Side-chain choices in a minibinder against LolB

The starting design is a 94-residue, three-helix minibinder modelled against LolB, an outer-membrane lipoprotein of Gammaproteobacteria.

Target sequence: MQASLRTAARLSRLCLAAALLAACASLPPEGGEQAQREPLYLQRAALLQHVDAWALEGRLAVSDDRDGGSGSFRWRNGAGDSRMDFHGALGRGAWRLDADERGAELVFADGTTHRAATVGALVREQLGWSVPIEALDWWVRGLAAPGAVQQRSLDPQGRLSDLQQDGWLIEYGRYGSVGDVTMPFRMTARQDDRTVKIAVKKWRLSRQNDPQD

Starting binder sequence: SSEELRRKAEEIVEKAAREFAEKILELVEESEKRVGKPLSDDEASLFKEMFEIFYRAARSAISEAKSLEDLERMIKKQADLYLSIARSFLRGRR

Modelled complex:
Amino acid sequence: MQASLRTAARLSRLCLAAALLAACASLPPEGGEQAQREPLYLQRAALLQHVDAWALEGRLAVSDDRDGGSGSFRWRNGAGDSRMDFHGALGRGAWRLDADERGAELVFADGTTHRAATVGALVREQLGWSVPIEALDWWVRGLAAPGAVQQRSLDPQGRLSDLQQDGWLIEYGRYGSVGDVTMPFRMTARQDDRTVKIAVKKWRLSRQNDPQD
Amino acid sequence: SSEELRRKAEEIVEKAAREFAEKILELVEESEKRVGKPLSDDEASLFKEMFEIFYRAARSAISEAKSLEDLERMIKKQADLYLSIARSFLRGRR
Repeated sequence: MQASLRTAARLSRLCLAAALLAACASLPPEGGEQAQREPLYLQRAALLQHVDAWALEGRLAVSDDRDGGSGSFRWRNGAGDSRMDFHGALGRGAWRLDADERGAELVFADGTTHRAATVGALVREQLGWSVPIEALDWWVRGLAAPGAVQQRSLDPQGRLSDLQQDGWLIEYGRYGSVGDVTMPFRMTARQDDRTVKIAVKKWRLSRQNDPQD
Repeated sequence: SSEELRRKAEEIVEKAAREFAEKILELVEESEKRVGKPLSDDEASLFKEMFEIFYRAARSAISEAKSLEDLERMIKKQADLYLSIARSFLRGRR
């Protein structure tokens, strides 16, 4: 146990050191107002990393050049568990997706059930989504996902106005206060003819602050 | 010469980048010992992003600085700011 933890920590630090050195070689210069806004972005990102769970309620629209659907949407994420609930117009296309560390399950209104190892596999195979769901988890919160960022712009409060990542263009609309942080209430992600739009009515954020801990 | 000043400015930035990375790794090691577990992948990604942002700001300062002394002052101010953010984040790890 102890030796295994020290080995993992040493490998983690070596990987971080290598990533930092690679970043030096790959980054173009940036300055001006965007550079002044970057610390504000990082402060917000750090605050959100300490949020244990989040949820949104609102509307989701997913489309491409031939097909599309929209409806009410709820998405919860926390402590290794996630759930998405969707109800399309006139009740059509209702489904619920549950996931944890063991796998994911998608249940349609008629009881039809699909299972896969990951949420990504289910949404791709059963819902036809091409957006990377692991990245959408970050994007919906106004954050870049882990990995390379092709481009981004920050508003005067250091919040994403737009982001290019994983071949997608993400544009943010209005932000609103949720506790001591602001969250995006409108997001559109596009790649080619594919679009994902999320319009949030309500955010919930929770942090584990238990005096017993 | 102008080329020599540019060359010295780039050396200053590269040295500062290495020093910043070393300070981050020291803080991370201290935090890992205190908490008893290594950084998660998401936590490591935050620090990688922080370093990338610092490096870009330091590179940009080459063209904005009025002298090599001004450049060093600008970079130190930026490094202190990002290290403050790093310490605040690491203090909150569970």

Binder helix 1 lies against target A9, R13 and L16, near the N-terminus. Helix 2 touches that region too, reaches target L42, W138 and P146, and forms salt bridges with target E30, E38 and R152. Helix 3 follows the target helix that runs through P39 and H50. Every structure and every effect on binding described here comes from computation, not experiment.

All mutations are in the binder, and each mutant is compared with the parent, the best design up to that point.

Problem: What does K48T, in helix 2, do?

Solution: Predicted affinity hardly changes, and the parent stays. Lysine rests against target A19, whereas the shorter threonine only grazes L16, A19 and L20, so the lysine's packing seems to contribute little.

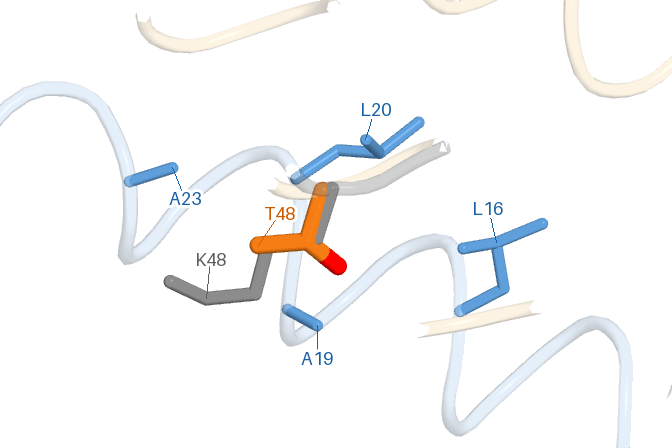
K48T near target L16, A19, L20 and A23, with the old side chain gray, the new one orange and target residues blue. In every panel, a dashed line is a polar contact in that particular model; only those that persist from model to model count as bonds in the text.

Problem: How does I53N+F89D, in helices 2 and 3, fare?

Solution: It ranks far lower and cannot be placed reliably on the target. In the parent, I53 meets target E38 and L42, while F89 covers target A46, Q49 and H50. Trading that ring for a small, charged side chain is a plausible cause, but neither mutation is tested alone.

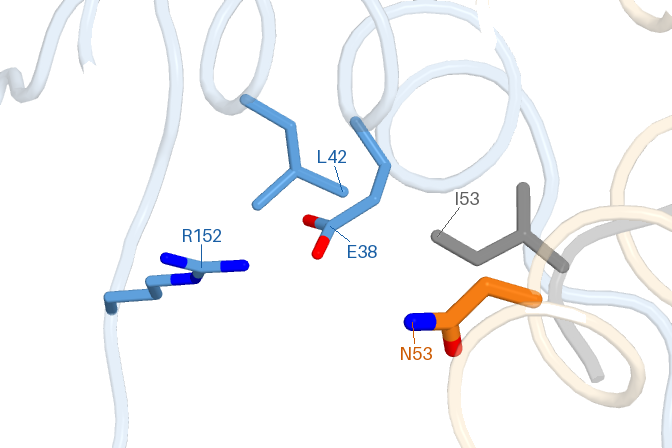
I53N beside target E38, L42 and R152.

Problem: What follows from A17W+F51K, in helices 1 and 2?

Solution: The modelled interface deteriorates. Alanine only brushes target C24, while tryptophan lies against target L20 and hydrogen-bonds to its backbone. Lysine bonds to the backbone of target A19, L20 and A22 but gives up phenylalanine's packing on A23 and C24. The new bonds may not repay the cost of shedding water, though either mutation could be responsible.

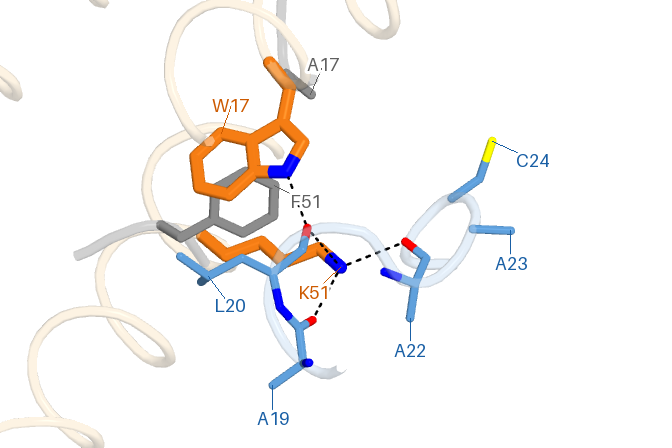
A17W+F51K with target A19, L20, A22, A23 and C24.

Problem: How does S60H, in helix 2, compare?

Solution: It ranks level with the parent and is not kept. Serine's hydrogen bonds to the backbone of target E30 and G31 give way to histidine packing on both residues. Binder R56 gains backbone hydrogen bonds nearby, which may even out the exchange.

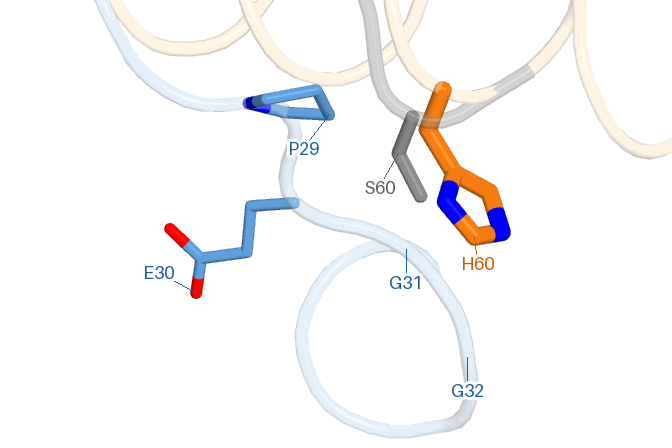
S60H beside target P29, E30, G31 and G32.

Problem: What happens with E49W, in helix 2?

Solution: Predicted affinity decreases. Glutamate touches target Y41 and forms a salt bridge with target R152. Tryptophan spreads over target L27, Y41, A144, V149 and R152, but the wider contact apparently cannot replace the charge pair.

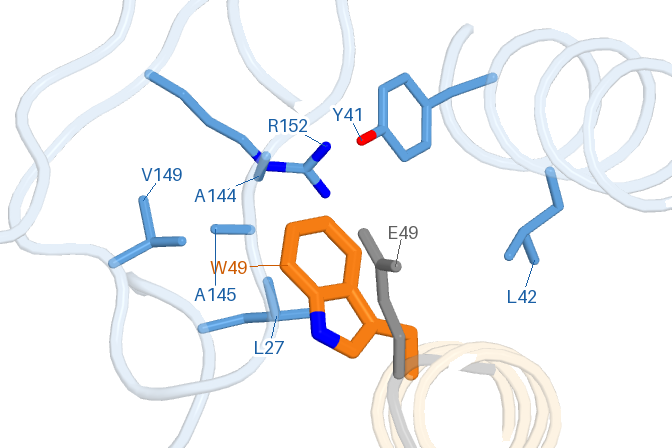
E49W among target L27, Y41, A144, V149 and R152.

Problem: And E49A, at the same position?

Solution: This mutant is also expected to be a weaker binder. Alanine loses the salt bridge and scarcely reaches target L42. Since large and small neutral side chains both fall short, glutamate's charge is probably what counts.

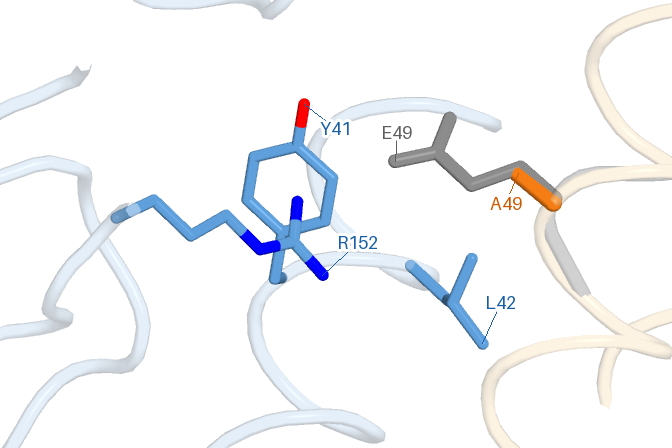
E49A with target Y41, L42 and R152.

Problem: What is the effect of R94Y, at the binder's C-terminus?

Solution: The ranking is about the same, so the parent stands. A salt bridge with target D52 is exchanged for packing on target N209. A charge pair on a presumably mobile, wet chain end may be worth little.

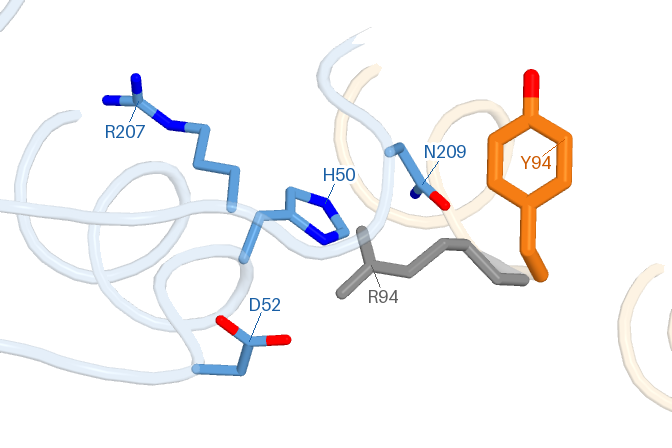
R94Y near target H50, D52, R207 and N209.

Problem: Where does F51L+R94Y, in helix 2 and the tail, rank?

Solution: It ranks lower. Leucine only skims target L16 and L20, where phenylalanine sits against L20, A23 and C24, and the tyrosine finds no lasting partner. Because R94Y alone is neutral, F51L is the likelier cause, suggesting that the ring is useful in this pose.

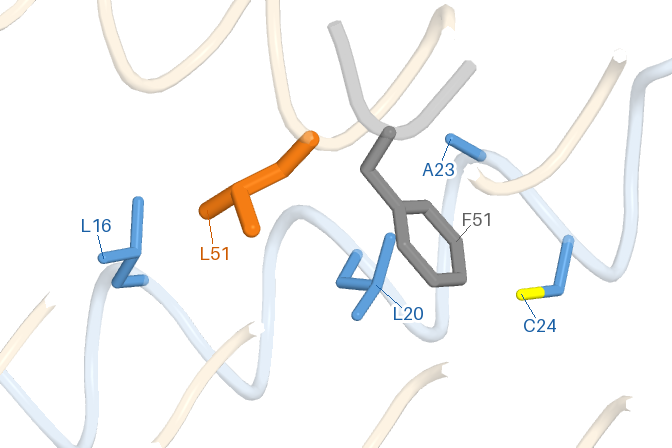
F51L with target L16, L20, A23 and C24.

Problem: What does I53S do in helix 2?

Solution: Predicted affinity increases greatly, and this mutant becomes the parent. Isoleucine presses against target E38 and L42, whereas serine keeps the E38 contact and adds a hydrogen bond to it. A small hydroxyl group probably suits that carboxylate better than a branched hydrocarbon does, even though some packing is lost elsewhere.

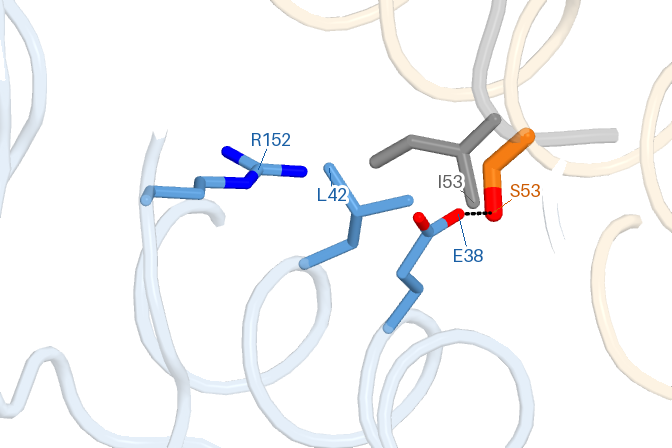
I53S beside target E38, L42 and R152.

Problem: How does Y82G, in helix 3, fare?

Solution: The modelled interface deteriorates sharply, leaving no dependable pose. Tyrosine lies over target P39 and L42. Glycine removes that side chain and, being flexible, may also loosen the helix.

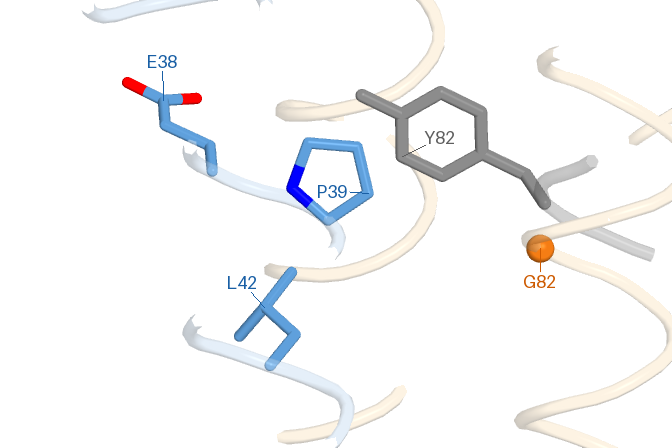
Y82G with target E38, P39 and L42.

Problem: What comes of D42A, early in helix 2?

Solution: The modelled interface improves, and D42A is carried forward with I53S. Like aspartate, alanine touches target W138 and hydrogen-bonds through its backbone to target Q49, while binder S45 regains contact with target P146. The benefit may come from removing a charge beside the largely nonpolar tryptophan ring.

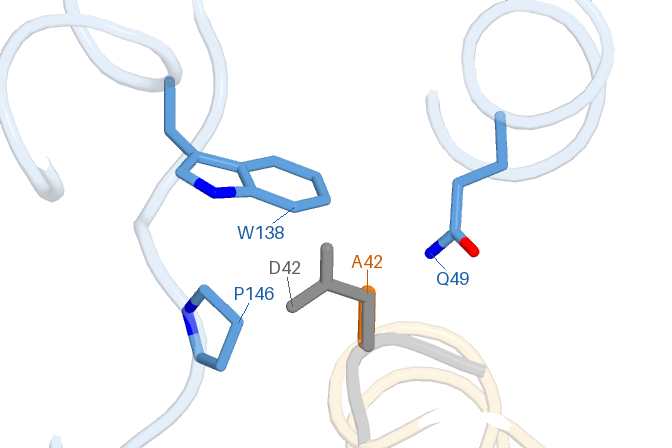
D42A near target Q49, W138 and P146.

Problem: How does S45I+R93N, in helix 2 and the tail, compare?

Solution: It is expected to be a much weaker binder. Isoleucine keeps only a trace of serine's contact with target P146, and binder A42 loses target Q49 and W138. Asparagine makes a backbone hydrogen bond to target H50, which arginine merely grazes. Crowding by the branched isoleucine could explain the drop, but the two mutations are not separated.

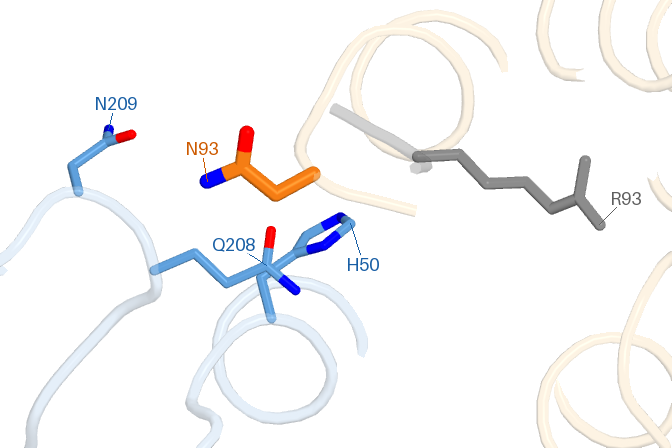
R93N with target H50, Q208 and N209.

Problem: What does the single mutation S45L do?

Solution: Predicted affinity decreases. Leucine still rests on target P146, but binder A42 leaves target W138, and binder E49 loses its salt bridge with target R152. Both bulky replacements at position 45 come with disturbed neighbouring contacts, which suggests that room is limited.

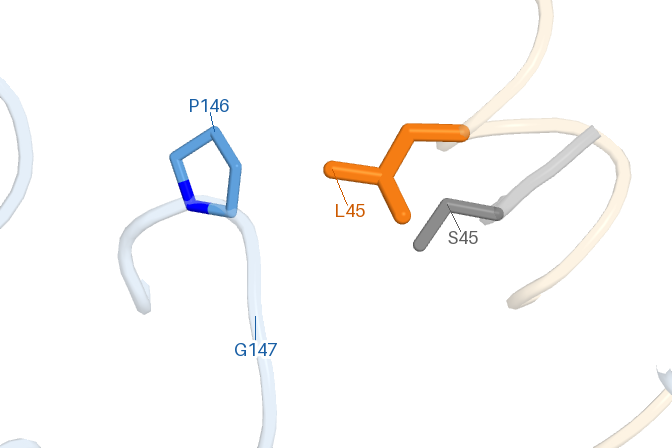
S45L beside target P146 and G147.

Problem: What results from L25M+K48L, in helices 1 and 2?

Solution: The mutant ranks alongside the parent and is set aside. Position 25 moves its packing from target L16, A17 and L20 to R13 and L16. Position 48 trades target A19 for a glancing contact with L20, so this patch appears tolerant of both changes.

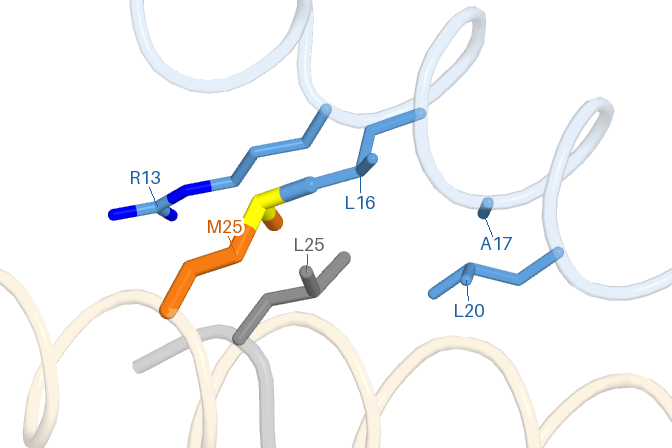
L25M with target R13, L16, A17 and L20.

Problem: How does Y82L, in helix 3, turn out?

Solution: Predicted affinity is essentially unchanged, and tyrosine stays. Leucine holds on to target P39 but not L42. Set against the glycine result, this suggests that a sizeable, helix-compatible hydrophobic side chain is enough, with or without a ring.

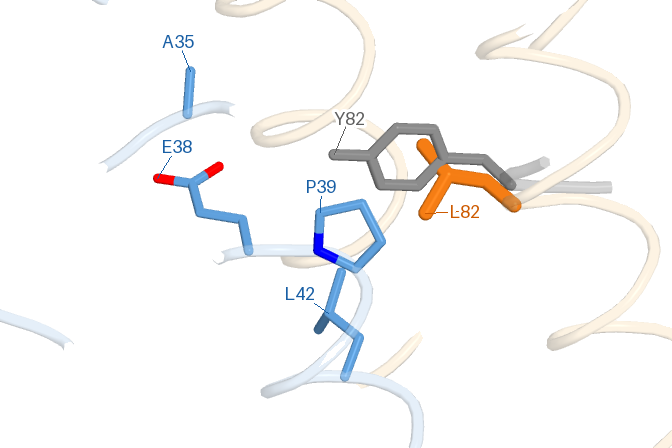
Y82L near target A35, E38, P39 and L42.

Problem: What about I85S, one turn further along helix 3?

Solution: It ranks far lower, with no trustworthy placement on the target. Isoleucine fits against target P39 and Q43, and serine is probably too small and polar to fill that space. The same substitution is favored at binder position 53, where the hydroxyl has a carboxylate partner.

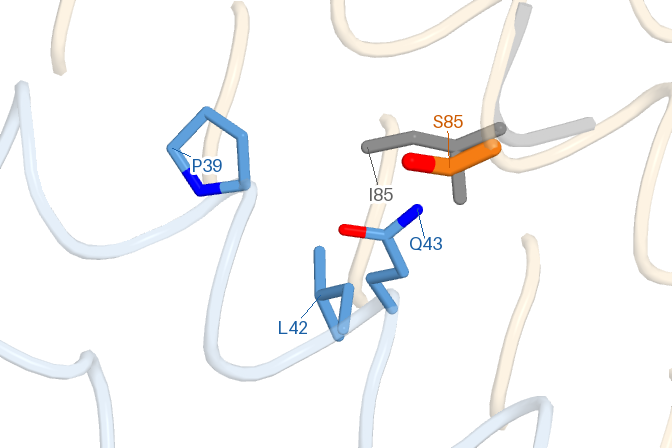
I85S with target P39, L42 and Q43.

Problem: What happens with D41Y+F51R, both in helix 2?

Solution: The mutant ranks higher and becomes the parent. Binder Y41 settles against target P146, whereas the aspartate has no stable contact. Arginine gives up phenylalanine's packing on target L20, A23 and C24 without finding a steady partner. The pose shifts: binder S45 gains a hydrogen bond to the backbone of target G147, and helix 1 loses contacts with target R13, L16 and A17. Aromatic rings often pack well on proline, but neither mutation can be credited alone.

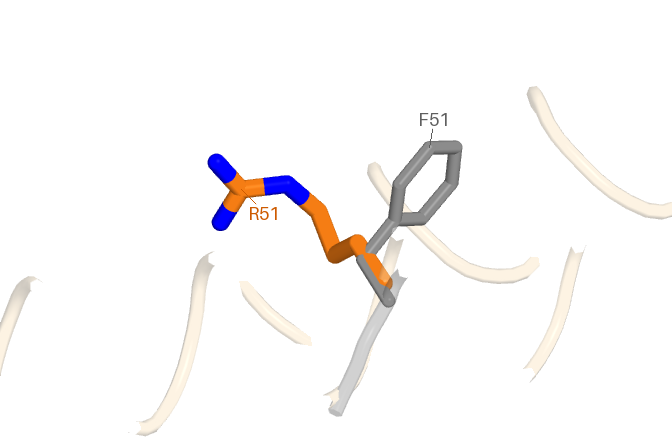
F51R, with the old binder laid onto the new pose and no target residue close enough to be drawn.

Problem: What is the effect of R56N, in helix 2?

Solution: Predicted affinity stays about the same, and the parent is retained. Arginine pairs with target E38 but also sits near the like charge of target R152. Asparagine only brushes target P28 and P29 in a shifted pose, so losing an attraction and a repulsion together may roughly cancel.

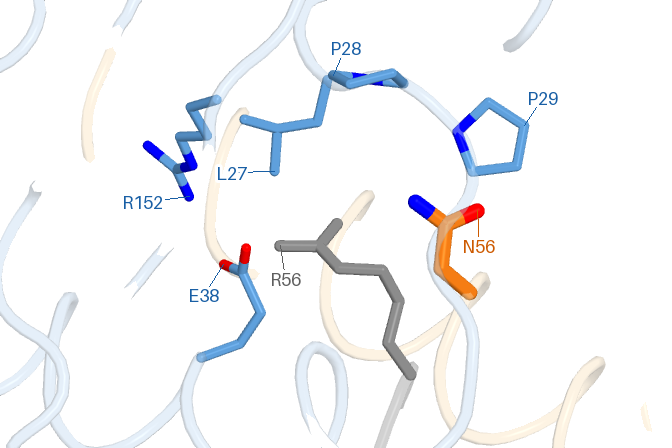
R56N with target L27, P28, P29, E38 and R152.

The best design overall is D41Y+D42A+F51R+I53S. It ranks far higher than the start, and its interface is predicted with confidence.

Final binder sequence: SSEELRRKAEEIVEKAAREFAEKILELVEESEKRVGKPLSYAEASLFKEMRESFYRAARSAISEAKSLEDLERMIKKQADLYLSIARSFLRGRR

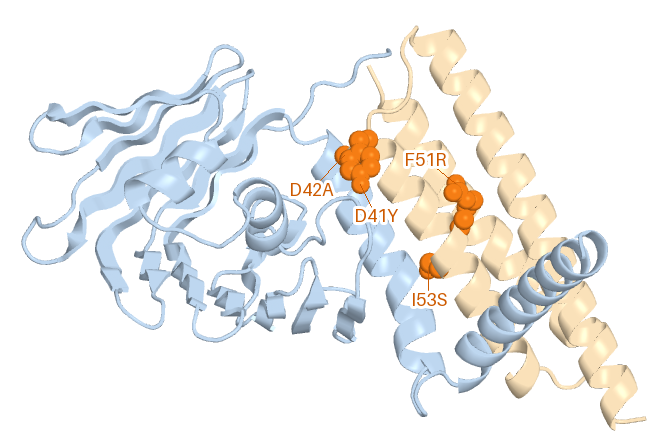
The final complex, with the target pale blue, the binder pale orange and the side chains that differ from the start as orange spheres.

The predictions favor a binder that uses helices 2 and 3 to hold the target's E38 to H50 stretch and the patch formed by W138, P146, G147 and R152. On helix 3, binder L81, Y82, I85 and F89 supply the packing, and substantial hydrophobic side chains are preferred, with leucine serving as well as tyrosine at 82. Binder L46 and M50 extend this surface onto target A46 and L42.

On helix 2, the predictions favor glutamate at 49 for target R152, a small hydrogen-bonding residue at 53 for target E38, a small neutral one at 42 against target W138, and serine at 45 beside target P146 and G147. Tyrosine at 41 is supported only together with arginine at 51, a pairing that makes the earlier ring at 51 dispensable. Binder positions 48, 56, 60 and 94 tolerate the replacements tried. The changes to avoid, by these predictions, are removing the charge at 49, adding bulk at 45, and putting glycine or small polar residues on the contact face of helix 3.